# Side-chain choices in a minibinder against a Tannerella HEPN domain protein

A surface that mixes nonpolar side chains with charged ones poses a chemical problem: a binder must cover the former without stripping water from the latter and leaving them unpaired. The site considered here, on a HEPN domain-containing protein from Tannerella, is such a surface. Methionine, isoleucine and leucine lie among glutamates on its helices, next to a loop at the end of the chain.

The target sequence is: MKTKAIGNLEAAETLINKQEEKYYTASIHHAYYAVFQYMKYVLAHTDMQPLSYEEQTEKSSGKGSHKYLINQIKQRINNLNEEAAQDFVQAVRELKEARVDADYRIRQFTQEESLACKRQAEELITKLIMYFEDL

The starting binder, 91 residues long, is: GIQEEFEQAEENFYGQARQVRRKAMKVLNRLKRQTKQAEGEGDEKLARKLKAQMRQTLKRALQKFLALLRAYLKRLKELRIKQAAIRAANN

This is the structural model for those sequences.
């Protein structure tokens, strides 16, 4: 799962470097899914109440599956630092909204916006590595 | 071979990340206990100072992690270019 997440960061950079508006939109999708896949990885491998991939699928098969996993991450980071948990969740939700815009709305993204999303994804993955012992 | 270089880059990144994390978590856990004690004693000035130290410790550790991640991504890009050149030369 973490190899897939890193691959999505590589894909996002590759798409941005093509310097065409259609690829900027696609890069945001990959930036978000890099973070999402890394969240799934850390939940499955943490000592802090692990949530196996099978359990993640069962518990998130209904509506709001991304929201469910984000809340599970929040609960675990909150044990370390409440401010860090709130900051992480706010940033992930902002990136998720950018992905929704990129995937489903009539909106073109600039290179600068796409780079900002990728940098945000890098920061979020950095936080996931820092906060979870079993990586 | 190229596959060994990919494996070494990954081991370097996660190995360095574990060391940074181990150091940072040790400090953060100590500061958390001290903050809890200061709050229990009603020393709000000390508690605020300790919370500020926790924020700075976290910030410095995350800056180190981010630098490590970006260096790893740069190395992966270099290795992808090398891998493509090897494949082209073999075909």
């Amino acid at each position: 799962m973490k190899t897939k997440a890193i691959g999505n960061l590589e894909a996002a950079e590759t798409l941005i470097n093509k310097q065409e508006e259609k690829y900027y939109t696609a890069s945001i999708h990959h930036a978000y899914y890099a973070v999402f896949q890394y969240m799934k990885y850390v939940l499955a491998h943490t000592d802090m109440q692990p949530l196996s991939y099978e359990e993640q699928t069962e518990k998130s098969s209904g509506k709001g599956s991304h929201k469910y996993l984000i809340n599970q991450i929040k609960q675990r980071i909150n044990n370390l630092n409440e401010e860090a948990a709130q900051d992480f969740v706010q940033a992930v939700r902002e990136l998720k909204e950018a992905r929704v815009d990129a995937d489903y709305r009539i909106r073109q993204f600039t290179q600068e916006e796409s780079l900002a999303c990728k940098r945000q994804a890098e920061e979020l993955i950095t936080k996931l590595i820092m906060y979870f012992e079993d990586l | 071979g190229i596959q060994e270089e990919f494996e070494q880059a990954e081991e370097n990144f996660y190995g360095q990340a574990r060391q940074v994390r181990r150091k940072a978590m040790k400090v953060l856990n100590r500061l958390k206990r001290q903050t809890k004690q200061a709050e229990g004693e009603g020393d709000e000035k000390l508690a605020r100072k300790l919370k500020a130290q926790m924020r700075q410790t976290l910030k410095r550790a995350l800056q180190k992690f981010l630098a490590l991640l970006r260096a790893y991504l740069k190395r992966l890009k270099e290795l992808r270019i090398k891998q493509a050149a090897i494949r082209a030369a073999n075909n």

The binder meets the site with two helices. Each mutant is made from, and compared with, the best design so far, called the reference. All structures and all shifts in binding, up or down, come from computation and have not been checked by experiment.

1. L58F and L73G alter two leucines on binder helix 2. L58 rests against target M130 and Y131, and L73 against target L9 and E122. Predicted affinity falls sharply, and the binder cannot be placed reliably. Phenylalanine may crowd its neighbors, while glycine removes a side chain and tends to loosen a helix; either could be responsible.

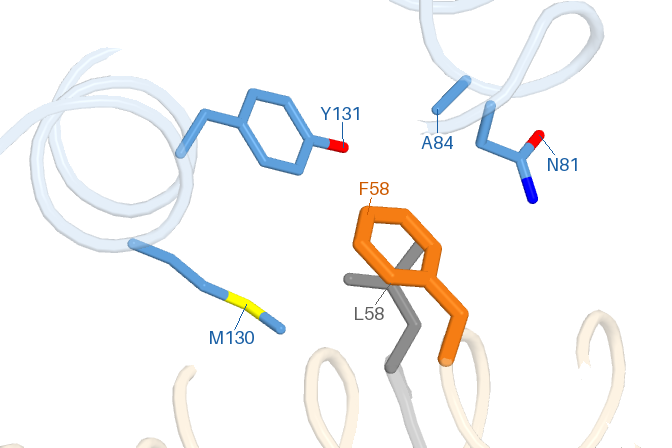
L58F beside target N81, M130 and Y131, with the old side chain gray, the new one orange and target residues blue. These views use one predicted model apiece and draw its polar contacts as dashes; only those that persist from model to model count as bonds in the text.

2. A61V and L69N, also on helix 2, replace residues touching target M130 and E122, respectively. The pair is computed to be strongly unfavorable. V61 still meets M130, and N69 hydrogen-bonds to target T126. That bond may not repay the loss of leucine packing, although the bulkier valine could also contribute.

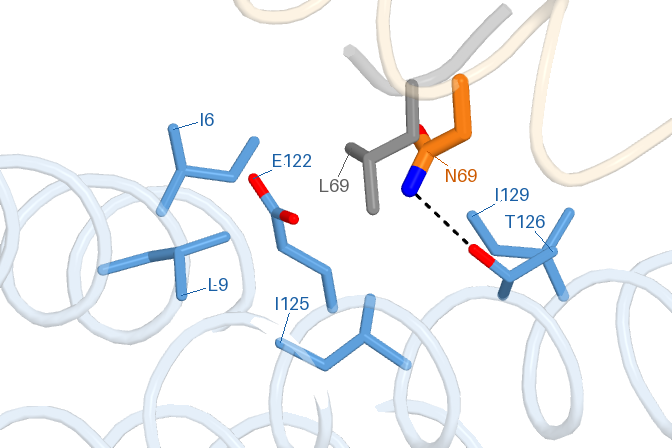
L69N among target L9, E122, I125, T126 and I129.

3. L62I is paired with L66N. Binder L62 lies on target T126, K127 and M130, and L66 on target E122 and E123. Predicted affinity is essentially unchanged, and the reference stays. I62 touches target E123, K127 and M130, while N66 hydrogen-bonds to T126. Position 66 appears to accept a small, neutral polar group, at least in this pairing.

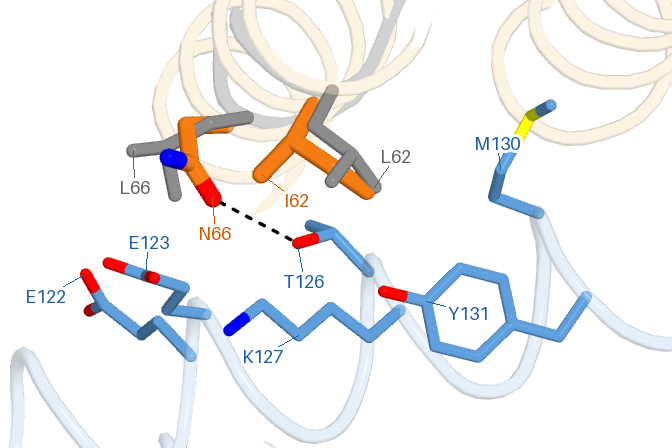
L62I and L66N facing target E122, E123, T126, K127 and M130.

4. R55Q and R70K replace two helix 2 arginines. R55 forms a salt bridge with target E83, and R70 forms one with target E122 while lying near the positive target R119. The mutant is less likely to bind, by the model. Both new side chains only graze the former partners. Lost ion pairing is the probable cause, even though lysine keeps its charge.

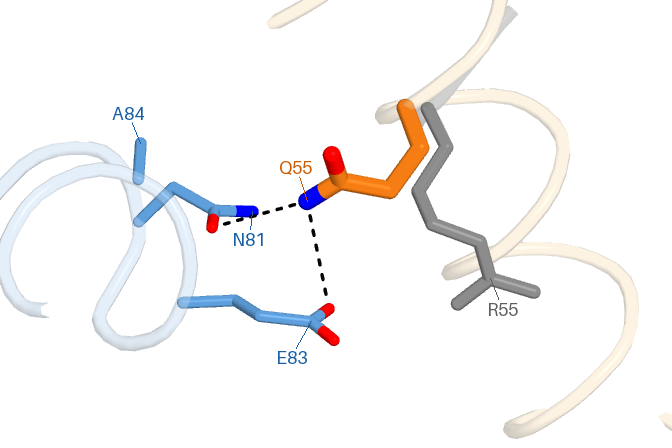
R55Q near target N81, E83 and A84.

5. E10D and R21E lie on binder helix 1. E10 only brushes target K2 and T3, whereas R21 lies against target M130 and E133 and hydrogen-bonds to the E133 backbone. Predicted affinity falls steeply, leaving no dependable model of the complex. Charge reversal is the likelier cause, since glutamate cannot donate that bond and would face an acidic loop.

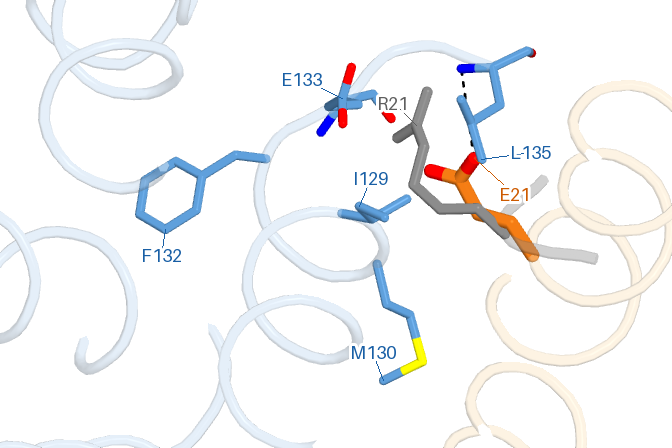
R21E beside target M130, F132, E133 and L135.

6. F65Y adds a hydroxyl to a helix 2 ring that sits on target T126, I129 and M130. The replacement is computed to be unfavorable. Tyrosine touches the same residues, so the contacts do not explain the result. One possibility is that the hydroxyl loses water without finding a partner.

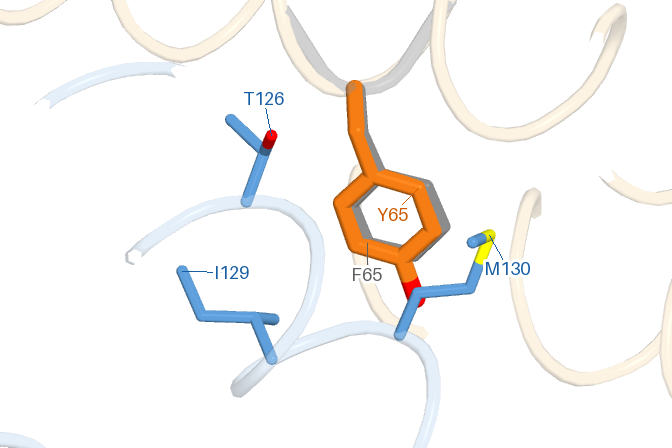
F65Y against target T126, I129 and M130.

7. R21I alone replaces the arginine that touches target M130 and bonds to the E133 backbone. By the model, this mutant is much less likely to bind. Isoleucine contacts target M130 and L135, but the backbone bond disappears, as does the contact of binder F13 with target I129. Nonpolar packing seems insufficient at position 21.

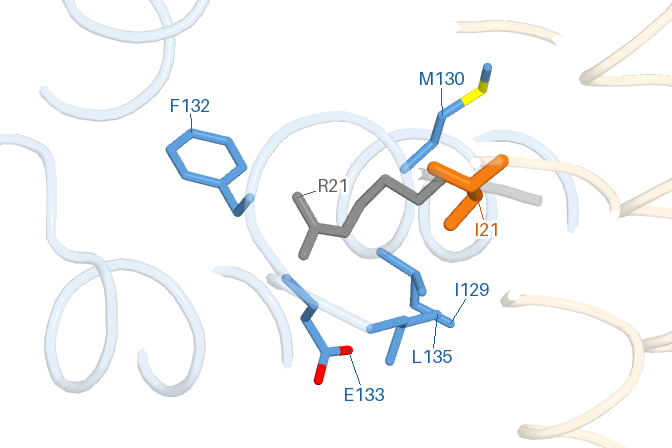
R21I with target I129, M130, E133 and L135.

8. M25A shortens a helix 1 residue lying on target M130, and R70F replaces the arginine paired with target E122. Together they are computed to be highly unfavorable. No bound arrangement can be trusted, but alanine presumably covers less of M130, and phenylalanine offers no charge to E122. Their separate costs are unknown.

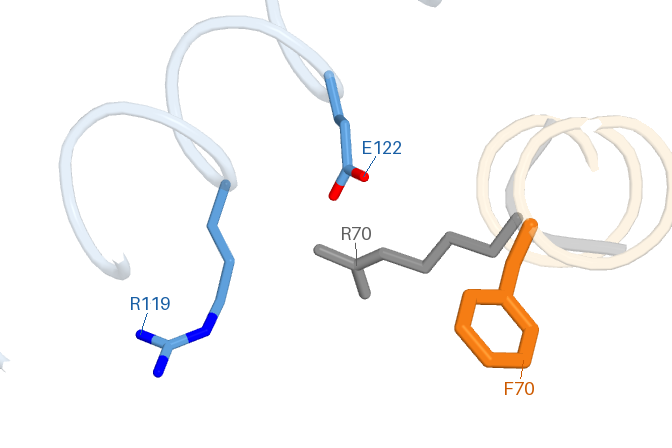
R70F near target R119 and E122.

9. E10L changes the residue at the fringe of target K2 and T3, while R70H changes the salt-bridge partner of target E122. Predicted affinity falls. L10 makes no lasting contact with the target, and H70 hydrogen-bonds to E122. A mostly neutral histidine is plausibly a weaker partner for a carboxylate, though the leucine may share the blame.

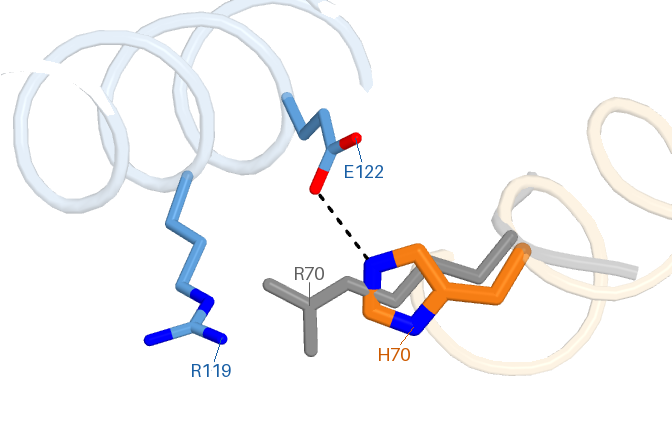
R70H alongside target R119 and E122.

10. L69R and L76K put positive charges in place of helix 2 leucines that touch target E122 and E10, respectively. The model makes binding less likely. R69 merely skims the surface around target E122 and I125, and K76 has no stable contact. A nearby glutamate apparently does not guarantee a salt bridge to compensate for lost packing.

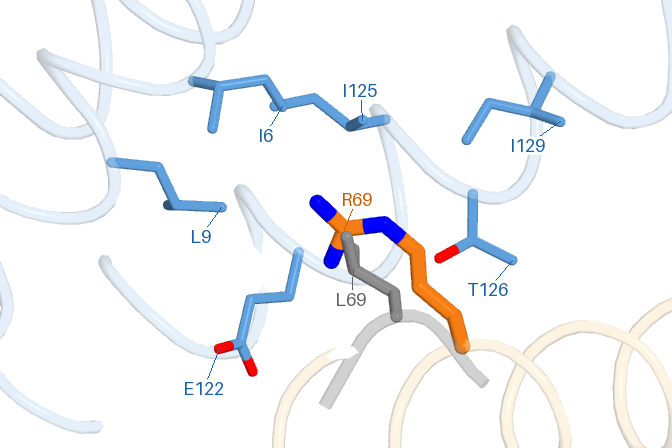
L69R among target I6, L9, E122, I125, T126 and I129.

11. R21K exchanges one basic residue for another at the contact with target M130 and E133. Predicted affinity holds about level, and the replacement is not kept. Lysine hydrogen-bonds to the backbone of both residues and lies against target M130 and L135. Comparison with isoleucine suggests that a long, positive hydrogen-bond donor suits this position.

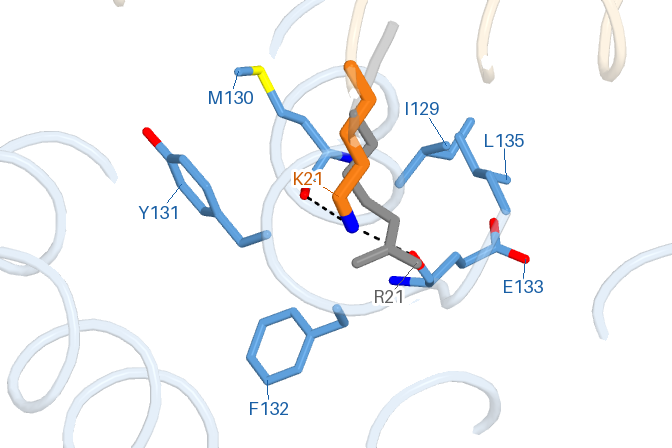
R21K beside target M130, F132, E133 and L135.

12. Y14R and M54F change one residue on each helix. Y14 touches target K2 and hydrogen-bonds to target Y38, while M54 scarcely reaches target N81. Predicted affinity rises greatly, and this mutant becomes the reference. F54 settles against target L80 and N81, and binder R18 and F65 gain contact with target L135. R14 sits near the like charge of K2, so the added phenylalanine packing is the more plausible benefit.

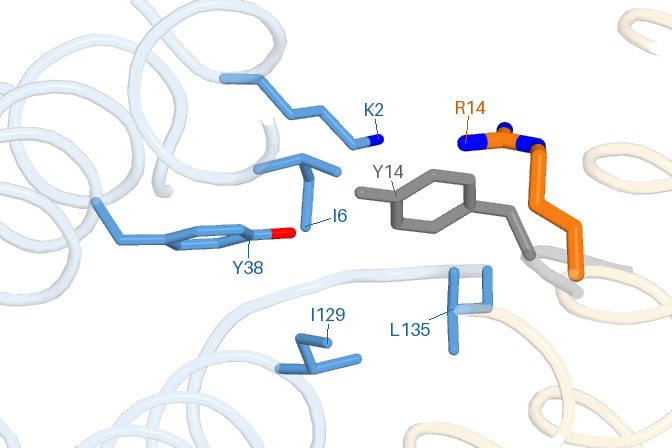
Y14R near target K2, I6, Y38 and L135.

13. R14Y returns tyrosine in place of the arginine near target K2, leaving F54 intact. The change is computed to be roughly neutral, so the reference keeps R14. Tyrosine recovers its contacts with target K2 and Y38 to no clear advantage. Because this mutant differs from the start only by M54F, that replacement appears to account for the preceding gain.

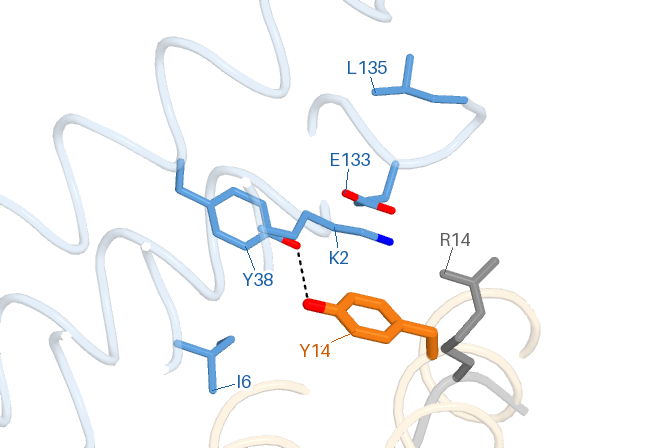
R14Y with target K2, I6, Y38 and L135.

14. L66N and L69E replace leucines that both touch target E122, with L66 also meeting target E123 and L69 meeting target I125. Binding becomes far less likely, by the model, and no convincing complex emerges. Since asparagine is tolerated in mutant 3, suspicion rests mainly on E69, which would bring negative charge close to E122.

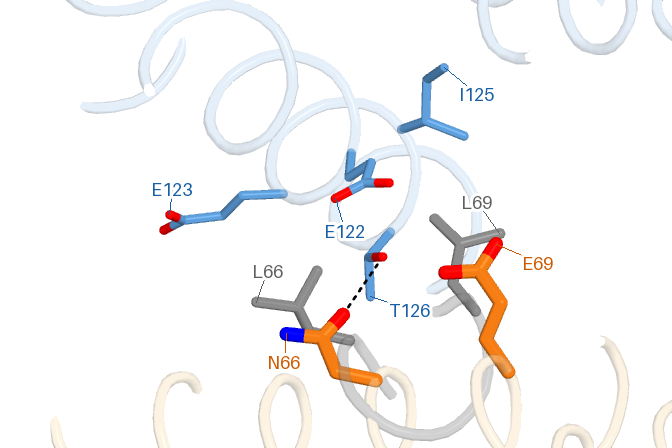
L69E and L66N facing target E122, E123, I125 and T126.

15. R21W replaces an arginine that, in this reference, lies on target M130 and bonds to the backbone of M130 and E133. Predicted affinity falls. Tryptophan keeps the M130 packing but makes neither bond. Its rigid ring probably cannot present a donor to the backbone as flexible arginine or lysine can.

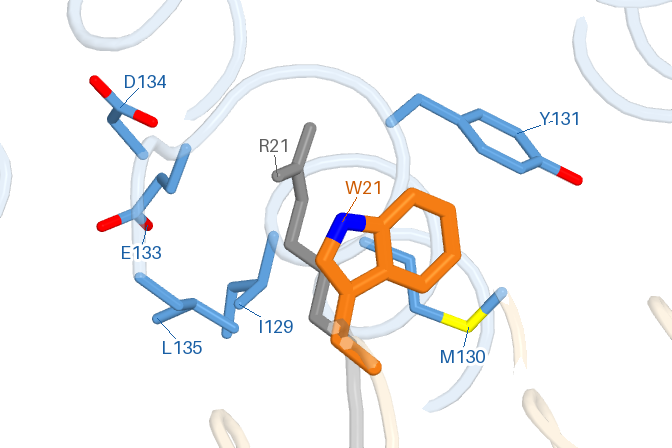
R21W beside target M130, Y131, E133 and L135.

16. L66H and R70D change the leucine on target E122 and E123 and the arginine paired with E122. The combination is computed to be very unfavorable. H66 touches and hydrogen-bonds to E122, but D70 places a carboxylate beside that same glutamate. Exchanging attraction for repulsion likely explains much of the loss, although the replacements are not separated.

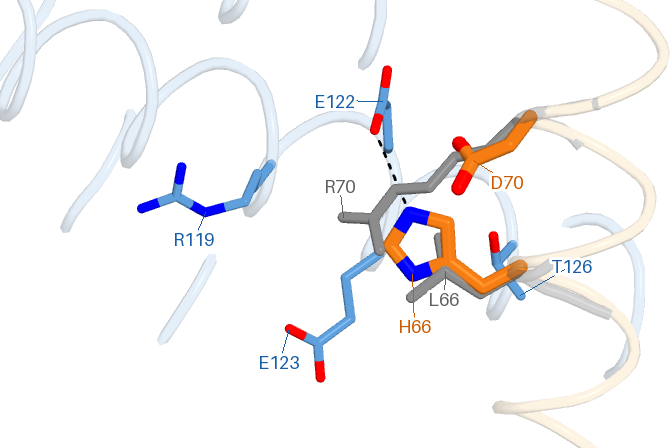
L66H and R70D opposite target R119, E122, E123 and T126.

17. L73K and K77R lie farther along helix 2, where L73 covers target L9 and E122 and K77 forms a salt bridge with target E13. Predicted affinity falls a long way, and the binder's placement becomes uncertain. Arginine preserves the charge at position 77, so a charged lysine against nonpolar L9 is the more likely difficulty.

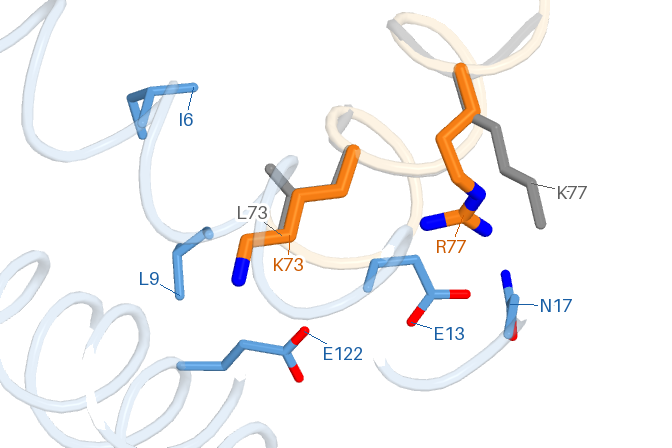
L73K and K77R, laid onto the reference pose, near target L9, E13 and E122.

18. F65I substitutes a branched aliphatic side chain for the ring on target T126, I129, M130 and L135. The mutant is more likely to bind, by the model, and becomes the reference. I65 retains these contacts except L135, while binder A24 and M25 gain contacts with target M130 and L80, respectively. The smaller residue may let the helices seat more closely.

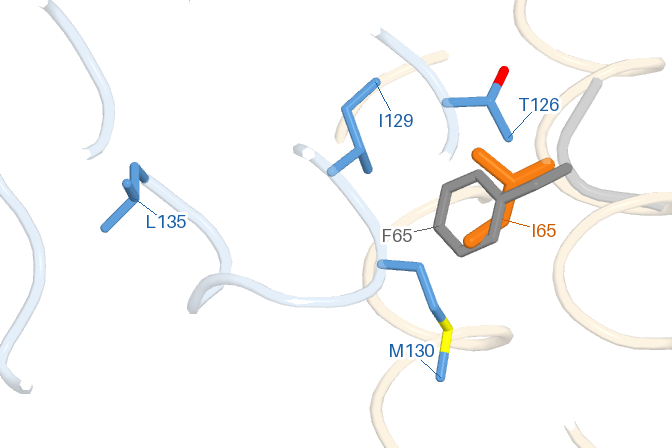
F65I against target T126, I129, M130 and L135.

19. R21M replaces an arginine that now bonds to the backbone of target I129, M130 and F132 and lies along M130, F132 and E133. It is computed to be unfavorable and is not kept. Methionine touches target M130 and L135 but donates no side-chain hydrogen bond. Despite new salt bridges elsewhere, length and flexibility seem unable to replace the charged donor.

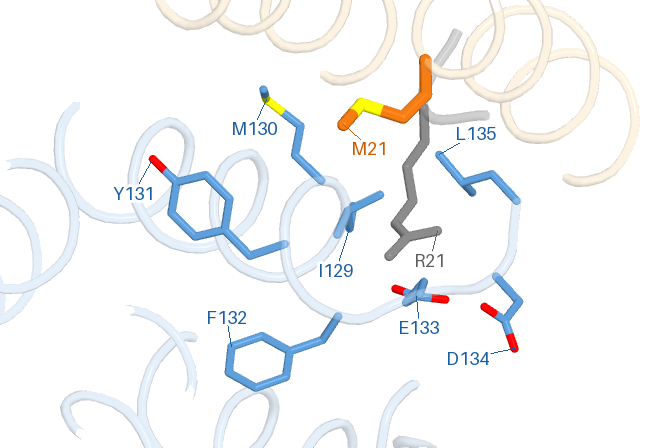
R21M with target I129, M130, F132, E133 and L135.

The best design overall is mutant 18, which carries Y14R, M54F and F65I. Its predicted affinity is far above that of the start, and its interface is modelled with confidence.

Its sequence is: GIQEEFEQAEENFRGQARQVRRKAMKVLNRLKRQTKQAEGEGDEKLARKLKAQFRQTLKRALQKILALLRAYLKRLKELRIKQAAIRAANN

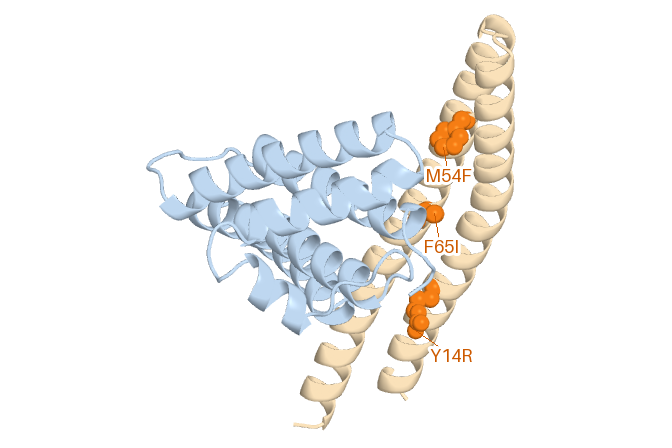
The final complex, with the target pale blue, the binder pale orange and the side chains changed by Y14R, M54F and F65I as orange spheres.

Against this target, the predictions favor a nonpolar center around target M130, supplied by binder A24, M25, L58, A61, L62 and I65. At position 65 they prefer isoleucine to phenylalanine, and phenylalanine to tyrosine. Phenylalanine at 54 extends the packing to target L80 and N81. At 21 they favor arginine or lysine, able to bond to the target backbone where helix gives way to loop, over isoleucine, methionine or tryptophan. Position 14 accepts either tyrosine or arginine.

The remaining preferences rest on paired replacements and are less certain. The predictions favor leucines at binder 69 and 73, and arginines at 55 and 70 to pair with target E83 and E122, while 66 can tolerate asparagine. They argue against acidic residues at 21 or 70, polar or charged residues at 69, and glycine or lysine at 73, even though the neighboring target surface is rich in glutamate.